User: The target is bacterial chlorite dismutase: MVSKNHPLAQLFRNLVERAFVISLRWDDPQVVDYLSDLLLKFVHMRELYKLRDLRGRPLEEVADMLYYADVRLGAQSFYQEREVHRHIGDYTLFWTGVYPEALPRLRAHTRKDHLIDYVKQGKQSYYIVSLFDIGEWRDEAPLFRKLSEHFEVCMQGLYNVRQQWERMAAESFRRFRSEIERDLW

The starting binder is a nanobody, numbered sequentially along its chain: EVQLVESGGGLVQPGGSLRLSCAASGRISSIRTMAWYRQAPGKGRELVAGINRNGNLEYADSVKGRFTISRDNAKNTLYLQMNSLRPEDTAVYYCVAMTLERSSSSGRLKLYYVYWGQGTLVTVSS

Computed backbone of the complex, before any changes:
Amino acid sequence: MVSKNHPLAQLFRNLVERAFVISLRWDDPQVVDYLSDLLLKFVHMRELYKLRDLRGRPLEEVADMLYYADVRLGAQSFYQEREVHRHIGDYTLFWTGVYPEALPRLRAHTRKDHLIDYVKQGKQSYYIVSLFDIGEWRDEAPLFRKLSEHFEVCMQGLYNVRQQWERMAAESFRRFRSEIERDLW
Amino acid sequence: EVQLVESGGGLVQPGGSLRLSCAASGRISSIRTMAWYRQAPGKGRELVAGINRNGNLEYADSVKGRFTISRDNAKNTLYLQMNSLRPEDTAVYYCVAMTLERSSSSGRLKLYYVYWGQGTLVTVSS
């Protein structure tokens, strides 16, 4: 759960509302809340790599996330399976929307992900999340169906957020960009 | 590809029982999770019960204690035993399989796919 008091929380909320409600004419409070939280969650990149292999090493490719979900988490209930797919959806949406310039490196021919269409996989993973509609997840299922069905619109809105954030010349954007370049370049 | 065929639906009185079957064919070794979903008239689909590859089970709260999911691996068939049926259990019941399999576009990488059966109608009324 991302803190509402984080210094960037209000900034991302404002930028997401501007991009989606005003520019894209998509006034959906659940989507705005989710995408604002997604940006805040991933701004420091630690949560992009929260899934770990058996040795504790971060999973950096979607292909590995799918493999370890199948092998490692198969003894657990549907909760862990759902959460891996939610992470894959968030991960692919983040990269394709916020920072698509990283995609050639993430999908380089030397990496397993060169065979994975991140948009198609992100849509599929969010669709799978929407199918786990038991108990506390029932109220969230329609949100994830919308994220799946409108994944490309979410990509465009998140890119608009990134462009506005970048034009503000904010120190927070420079730090974010530096982290990405250090990890992937 | 996986094909799913449901059977066993019908009309039953409140308090009665039915057993649904879902026969799977095709790339059945790729199946990781199978589940039953239902869709009541005018409502969205909801998960009823699921079983993953390792045999872990999940049930919707509304059916716990009344429904039992099981799988016969020799026959590649998923079952849903429905006891103590209520009018609110009236719905089209769908069999679902989630697979991890290679496709021609993914080369040697395995990806997740979701397959649905055509559904079988269960009506519970006096």

Reply: Every structure and binding outcome here comes from computation, not from measurement.

User: Does the binder substitution Val114Ile increase binding, decrease it or leave it unchanged?

Reply: Predicted binding decreases. In CDR3, Val114 rests against target Tyr127 and Leu131. Isoleucine keeps both and also reaches target Ile128, so lost contacts are not the explanation; the extra bulk may fit poorly against this helix. The starting design remains the current lead.

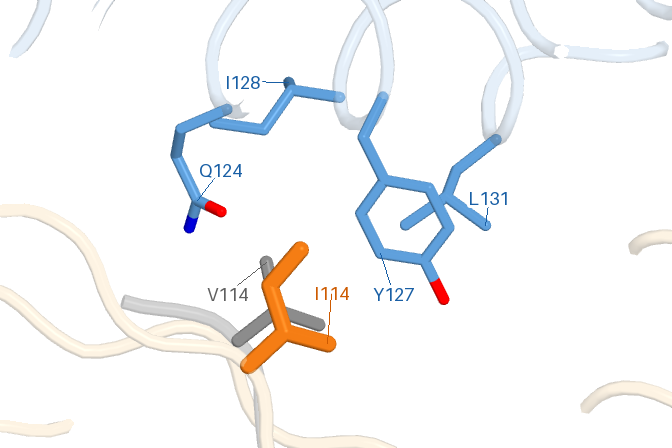
Val114Ile beside target Gln124, Tyr127, Ile128 and Leu131, with the old side chain gray, the new one orange and target residues blue. Dashes in these pictures mark polar contacts in a single prediction; some don't hold up in repeat predictions, and the text doesn't count them.

User: With Asn56Ala and Leu111Phe, would the binder hold the target more firmly?

Reply: Yes, more firmly, by prediction. In CDR2, Ala56 gives up the asparagine's hydrogen bond to the backbone of target Gln76. In CDR3, Leu111 only grazes the target, whereas phenylalanine settles against target Ile116 and Gln121. The ring's broader surface may outweigh the lost bond, though neither substitution is tested alone. Both enter the current lead.

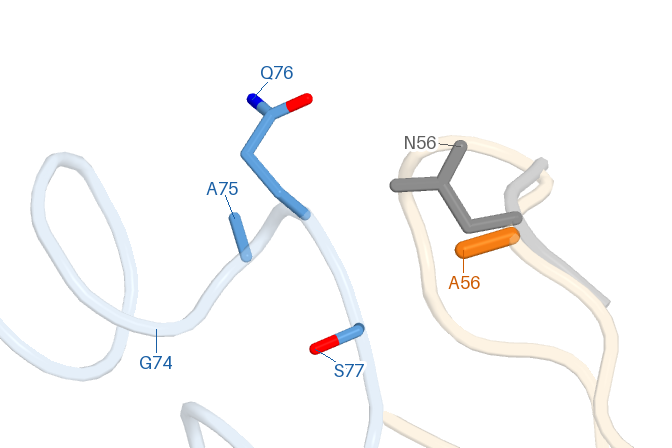
Asn56Ala beside target Gly74, Ala75, Gln76 and Ser77.

User: Would one anticipate Tyr112Phe binding less well than the current lead?

Reply: No, comparable binding is predicted. Either ring at this CDR3 position lies against target Leu66, His85 and Ile128, and the binder's backbone still bonds to target Gln124, suggesting that the hydroxyl adds little here. Neighboring Phe111 shifts from target Ile116 toward Lys120 and Gln124. The current lead keeps tyrosine.

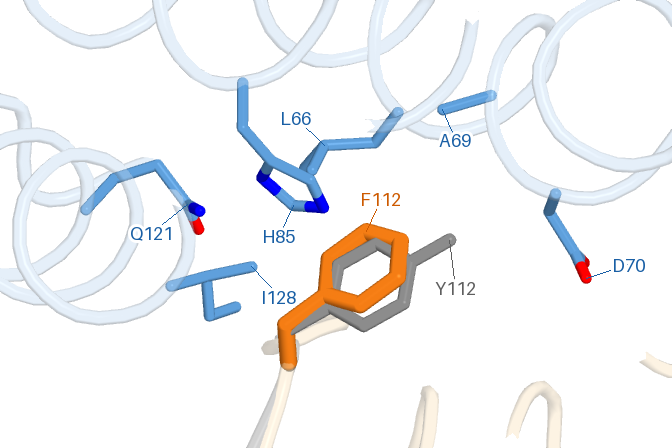
Tyr112Phe among target residues including Leu66, His85 and Ile128.

User: Is the interaction likely to be reinforced by Ile51Phe with Tyr113His?

Reply: No, it is predicted to be undermined. Before and after, CDR2 position 51 only skims target Phe78, and CDR3 position 113 only skims target Gln124. Binder Asn54 gains contact with target Gly74. These contacts do not explain the decline, and the pair is dropped.

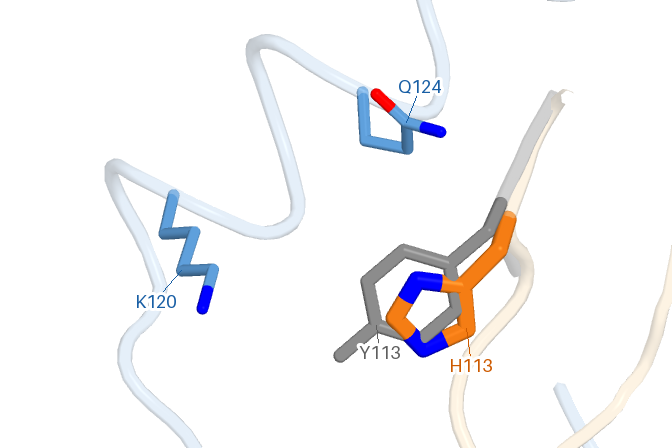
Tyr113His near target Lys120 and Gln124.

User: How would you classify the effect of Leu109Phe on binding?

Reply: Essentially unchanged in the prediction. Leu109, in CDR3, touches target Leu115 and Ile116, and phenylalanine extends that footprint to target Ala63 and Lys112. Covering more surface brings no evident benefit, so leucine stays.

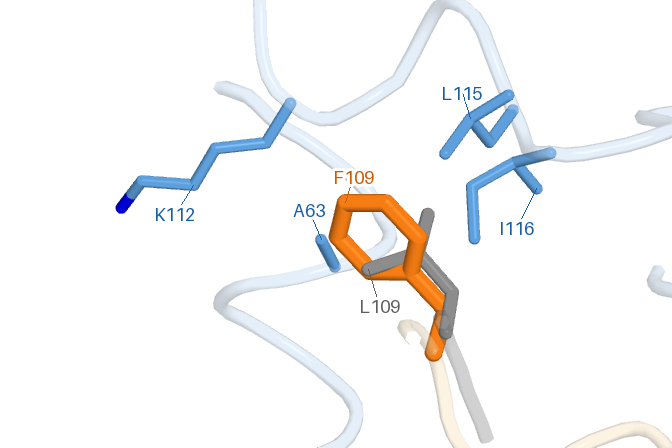
Leu109Phe with target Ala63, Lys112, Leu115 and Ile116.

User: Would a candidate carrying Arg53Ile and Ser103Asp grip the target more firmly?

Reply: Yes, a firmer grip is expected. In CDR2, Ile53 forfeits the arginine's salt bridge to target Asp70. In CDR3, position 103 goes from brushing target Lys120 to resting on Leu115. Binder Met98 and Leu100 gain target Ile128 and Leu66 respectively, and binder Arg108 bonds to the backbone of target Arg111, although Met98 and Leu109 lose other contacts. The benefit may come from CDR3 resettling, but cannot be assigned to either substitution. Both are carried forward.

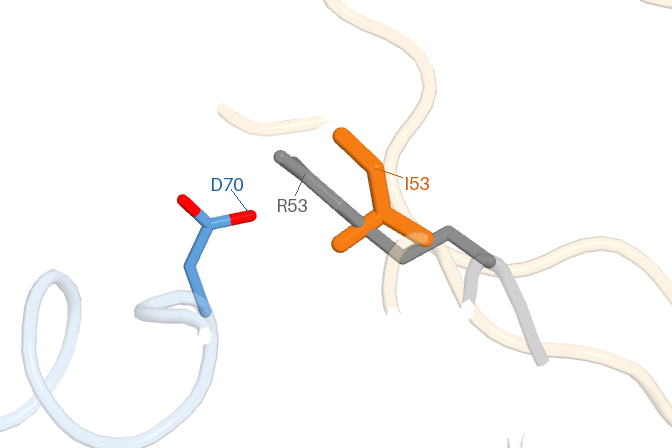
Arg53Ile beside target Asp70.

User: Should one expect weaker binding from Tyr112Leu?

Reply: Yes, much weaker binding is predicted. Leucine still meets target His85 and Ile128 but loses Leu66, and its backbone hydrogen bond moves from target Gln121 to Gln124. Binder Arg108 also loses its bond to the target backbone. Since phenylalanine is tolerated, this site probably needs the reach and flat face of an aromatic ring. Tyr112 stays.

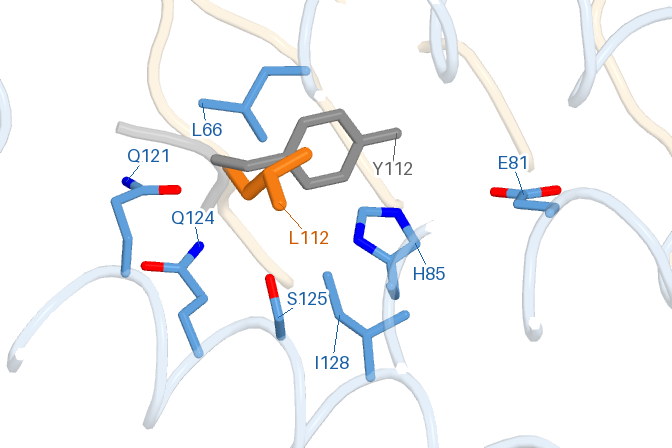
Tyr112Leu among target residues including Leu66, His85, Gln124 and Ile128.

User: Are Glu58Ile, Arg102Tyr and Leu109Ile together likely to reinforce the interaction?

Reply: Yes, the modelled interaction is reinforced. In CDR2, Ile58 keeps the glutamate's contacts with target Phe78 and Ile134 and adds Trp137, a greasy patch that plausibly prefers a hydrocarbon to a charge. In CDR3, Tyr102 grazes target Tyr67 where arginine has no stable partner, and position 109 moves from target Ala63 to Leu66 and Tyr67. Binder Met98 and Leu100 lose some packing. All three substitutions join the current lead, their separate contributions unknown.

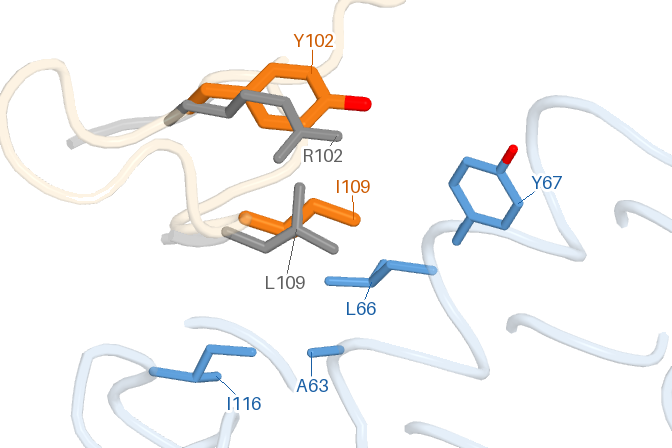
Leu109Ile and Arg102Tyr with target Ala63, Leu66, Tyr67 and Ile116.

User: Is binding increased, decreased or unchanged by Arg32Thr?

Reply: Computed binding is increased. Arg32, in CDR1, forms a salt bridge with target Asp70, while threonine stays against that residue without the charge pairing. Binder Leu100 replaces Ile109 on target Leu66, and binder Lys110 reaches target Leu115. Perhaps the salt bridge does not repay the cost of immobilizing and desolvating a long, charged side chain. Thr32 is adopted.

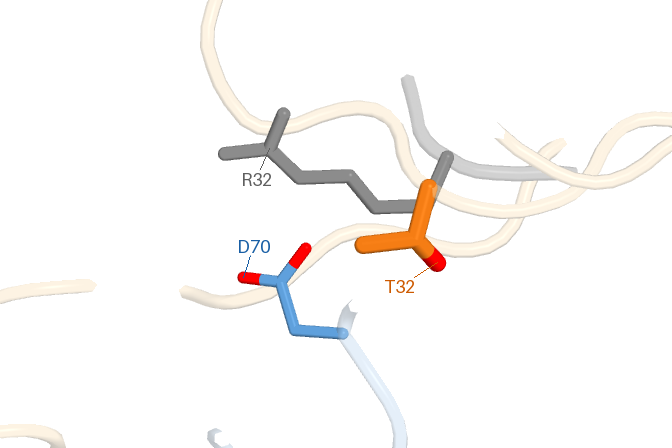
Arg32Thr beside target Asp70.

User: Would Ser29Ala, Tyr59Leu and Arg108Gly give a firmer hold?

Reply: No, the predicted hold is far looser. CDR1 Ala29 gains a backbone bond to target Arg72, CDR2 position 59 remains marginal to target Ile134, and CDR3 Gly108 loses the arginine's light contact with the target loop around Lys112. Despite new polar links to target Lys120, binder Thr33 loses its hydrogen bond to target Glu81, and Leu100 leaves target Leu66. Glycine may slacken CDR3, but the cause is not isolated. None is kept.

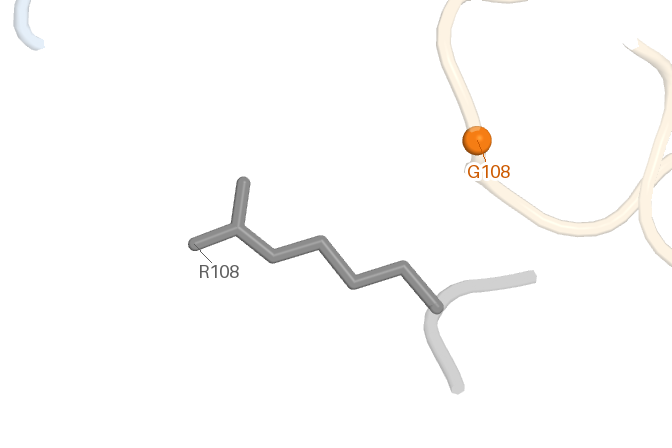
Arg108Gly, with the old binder laid onto the new pose.

User: Would one anticipate Met98Leu weakening binding?

Reply: Yes, weaker binding is expected. Met98, in CDR3, leans on target Ile128, whereas leucine scarcely reaches it or target Glu81. Methionine's longer, flexible chain seems better able to span the gap, and contacts gained elsewhere apparently do not compensate. Met98 stays.

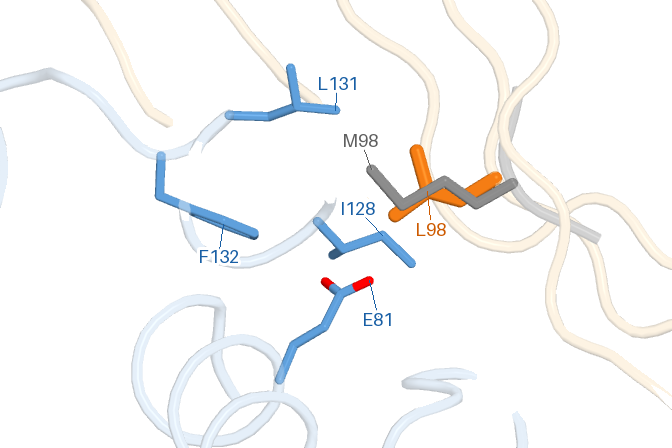
Met98Leu with target Glu81, Ile128, Leu131 and Phe132.

User: Is Leu100Trp likely to strengthen the interaction?

Reply: No, it is predicted to weaken it. Leu100, in CDR3, nestles against target Leu66, but tryptophan only brushes target Val71, and binder Ile109 loses target Ala63. The indole is probably too large for the space leucine occupies. The current lead stands.

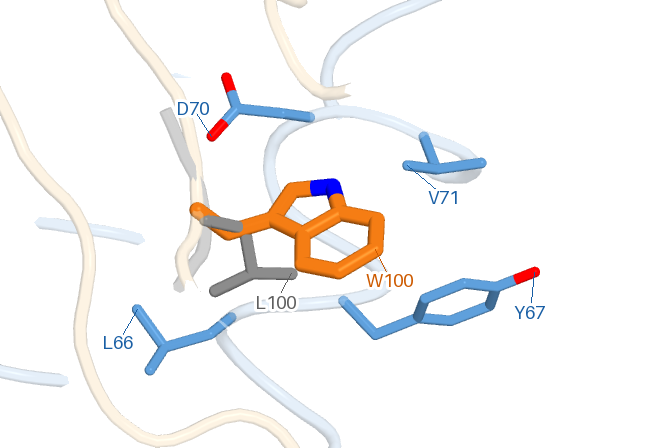
Leu100Trp with target Leu66, Tyr67, Asp70 and Val71.

User: Classify the effect of Arg108Leu with Tyr112Gln on binding.

Reply: Decreased, according to the prediction. Leu108 makes closer contact than arginine with target Lys112 and Leu115. Gln112 hydrogen-bonds to target His85 and keeps Ile128, but lacks the ring's packing against Leu66 and His85. The bond from binder Thr33 to target Glu81 also disappears. Losing the ring is a plausible cause, given Tyr112Leu. Neither substitution is retained.

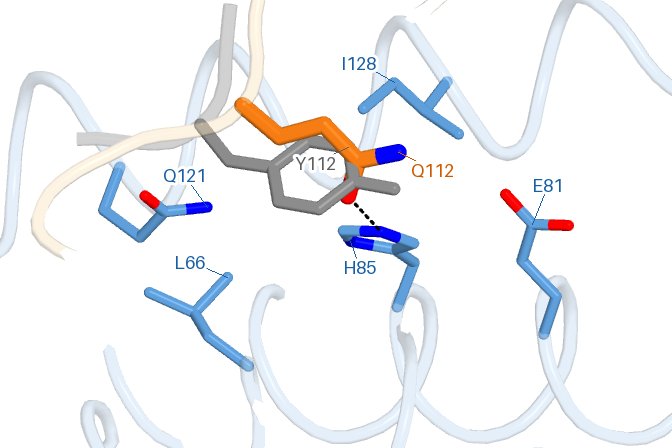
Tyr112Gln among target residues including Leu66, His85 and Ile128.

User: With Ser29Glu, Thr33His and Tyr112Phe, would the binder hold on more firmly?

Reply: No, far less firmly, as modelled. Glu29 gains a backbone bond to target Arg72. His33, in CDR1, preserves threonine's contacts with target Phe78 and Glu81, and Phe112 keeps the ring contacts, adding target Ala69 but losing the backbone bond to Gln121. Binder Leu100, Ile109 and Lys110 lose target Leu66, Ala63 and Leu115 respectively. Tyr112Phe alone is neutral in an earlier candidate, so suspicion falls on the CDR1 changes, though their own contacts show no defect. All are discarded.

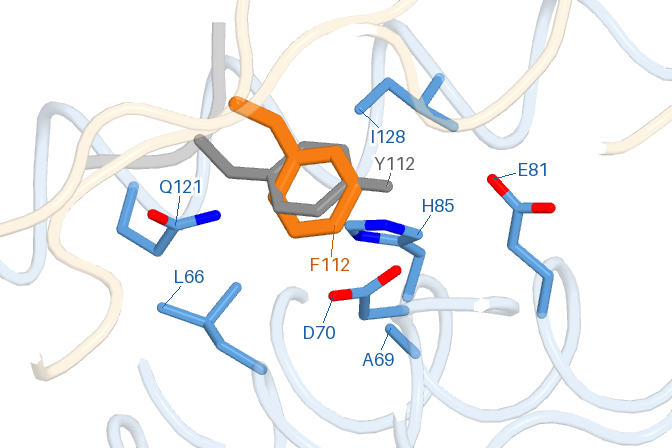
Tyr112Phe with target residues including Leu66, Ala69, His85 and Ile128.

User: Would you expect Thr33Ser, Ile58Val and Ile109Leu to bind less well than the current lead?

Reply: Yes, predicted binding is much weaker. Ser33 loses threonine's packing against target Phe78 and its hydrogen bond to Glu81. Val58 keeps target Phe78 but falls short of Ile134 and Trp137. Leu109 exchanges target Ala63 and Ile116 for Leu66. Each change is conservative, yet together they seem to hollow out the fit, especially around target Phe78. The candidate is set aside.

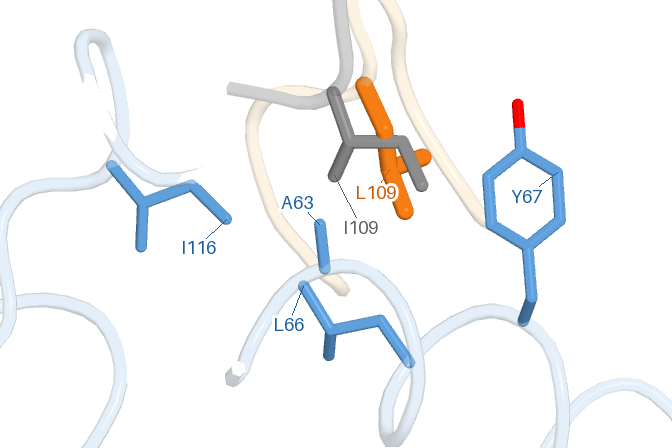
Ile109Leu with target Ala63, Leu66, Tyr67 and Ile116.

User: Is the interaction likely to be reinforced by Ile51Leu and Tyr112Phe?

Reply: No, the prediction has it undermined. Position 51 still only skims target Phe78, and Phe112 preserves tyrosine's packing and backbone bonds. The contacts offer no explanation, though Ile51 may help shape CDR2 from within. The current lead is unchanged.

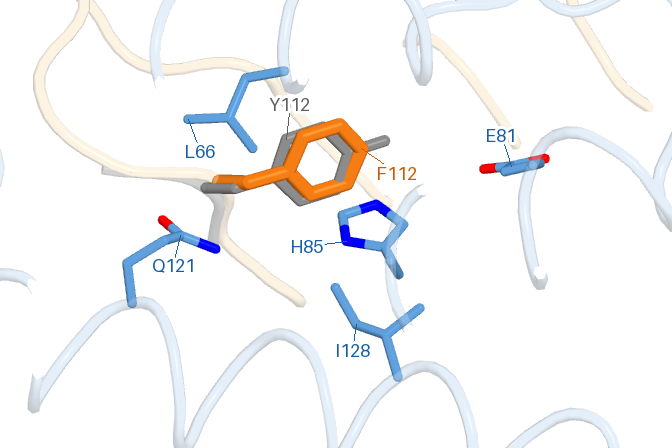
Tyr112Phe beside target Leu66, Glu81, His85, Gln121 and Ile128.

User: Do Tyr59Phe and Asp103Thr raise binding, lower it or leave it alone?

Reply: They lower predicted binding sharply. Position 59 remains at the fringe of target Ile134, while Thr103 loses aspartate's contact with target Leu115. Other CDR3 contacts shift: Met98 trades target Ile128 for Leu131, and Leu100 leaves target Leu66. Asp103 may help organize the loop, although a role for the Tyr59 hydroxyl cannot be excluded. Neither change is kept.

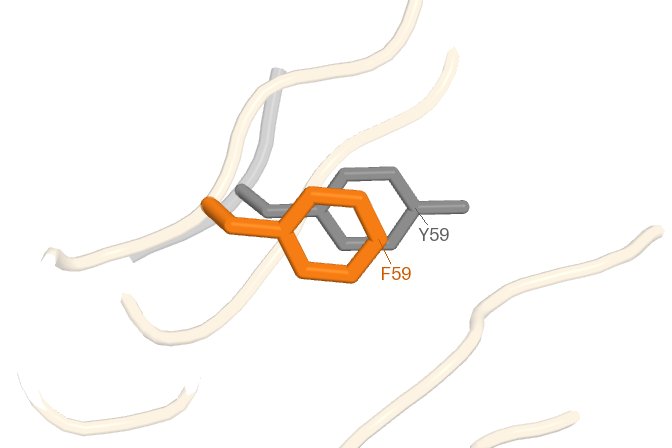
Tyr59Phe, with no target residue close enough to be drawn.

User: Would Arg108Trp with Tyr112Phe make the hold firmer?

Reply: No, a less firm hold is predicted. Trp108 lies against target Lys112 and Leu115, which arginine only grazes. Phe112 keeps the ring contacts but loses the backbone bonds to target Gln121 and Gln124, while binder Leu100 and Ile109 lose target Leu66 and Ala63 respectively. Accommodating tryptophan may pull CDR3 out of place. The pair is dropped.

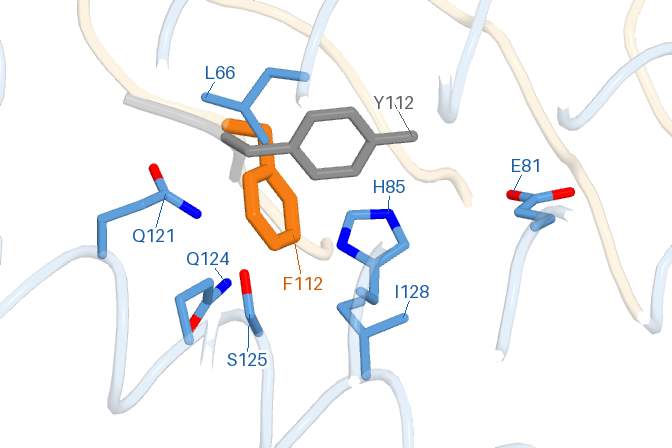
Tyr112Phe among target residues including Leu66, His85, Gln121 and Gln124.

User: Which design is best overall?

Reply: The one carrying Arg32Thr, Arg53Ile, Asn56Ala, Glu58Ile, Arg102Tyr, Ser103Asp, Leu109Ile and Leu111Phe. It is predicted to bind far better than the starting nanobody, with a confidently modelled interface. Its sequence is: EVQLVESGGGLVQPGGSLRLSCAASGRISSITTMAWYRQAPGKGRELVAGININGALIYADSVKGRFTISRDNAKNTLYLQMNSLRPEDTAVYYCVAMTLEYDSSSGRIKFYYVYWGQGTLVTVSS

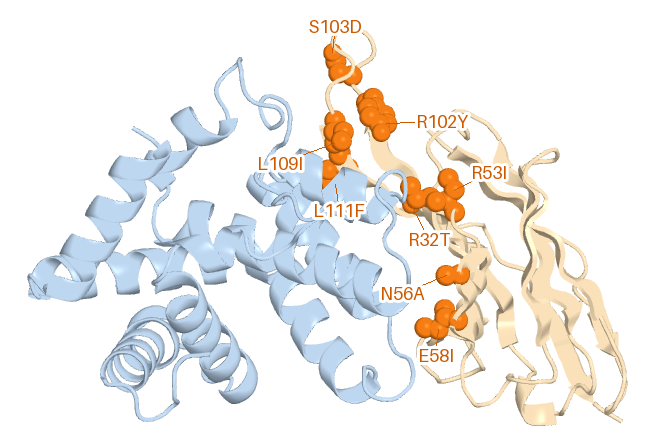
The whole final complex, with the target pale blue, the binder pale orange and side chains that differ from the start as orange spheres.

User: What does this target want from a binder?

Reply: The predictions favor closely fitted, largely nonpolar side chains. In CDR3, that means an aromatic ring at 112 against target Leu66, His85 and Ile128, methionine at 98, leucine at 100 and valine at 114. Phe111 against the target helix around Gln121, Ile109 against target Ala63, Tyr67 and Ile116, and Asp103 beside target Leu115 also belong to the favored design, though each arrives with other substitutions.

Outside CDR3, the predictions favor threonine over arginine at 32, despite the nearby target Asp70. They also support Thr33 against target Phe78 and Glu81, and Ile58 against target Phe78, Ile134 and Trp137, again from combined changes. The binder's framework contributes Tyr37, Glu46, Leu47 and Trp116 along the target stretch from Tyr127 to Arg138, though no substitution tests them.

The predictions discourage extra bulk at binder positions 100 and 114, removing the ring at 112, and trimming 33 and 58 together. Every candidate altering Ile51, Tyr59 or Arg108 also fares worse, always alongside other changes, so a residue that hardly meets the target is not necessarily free to vary.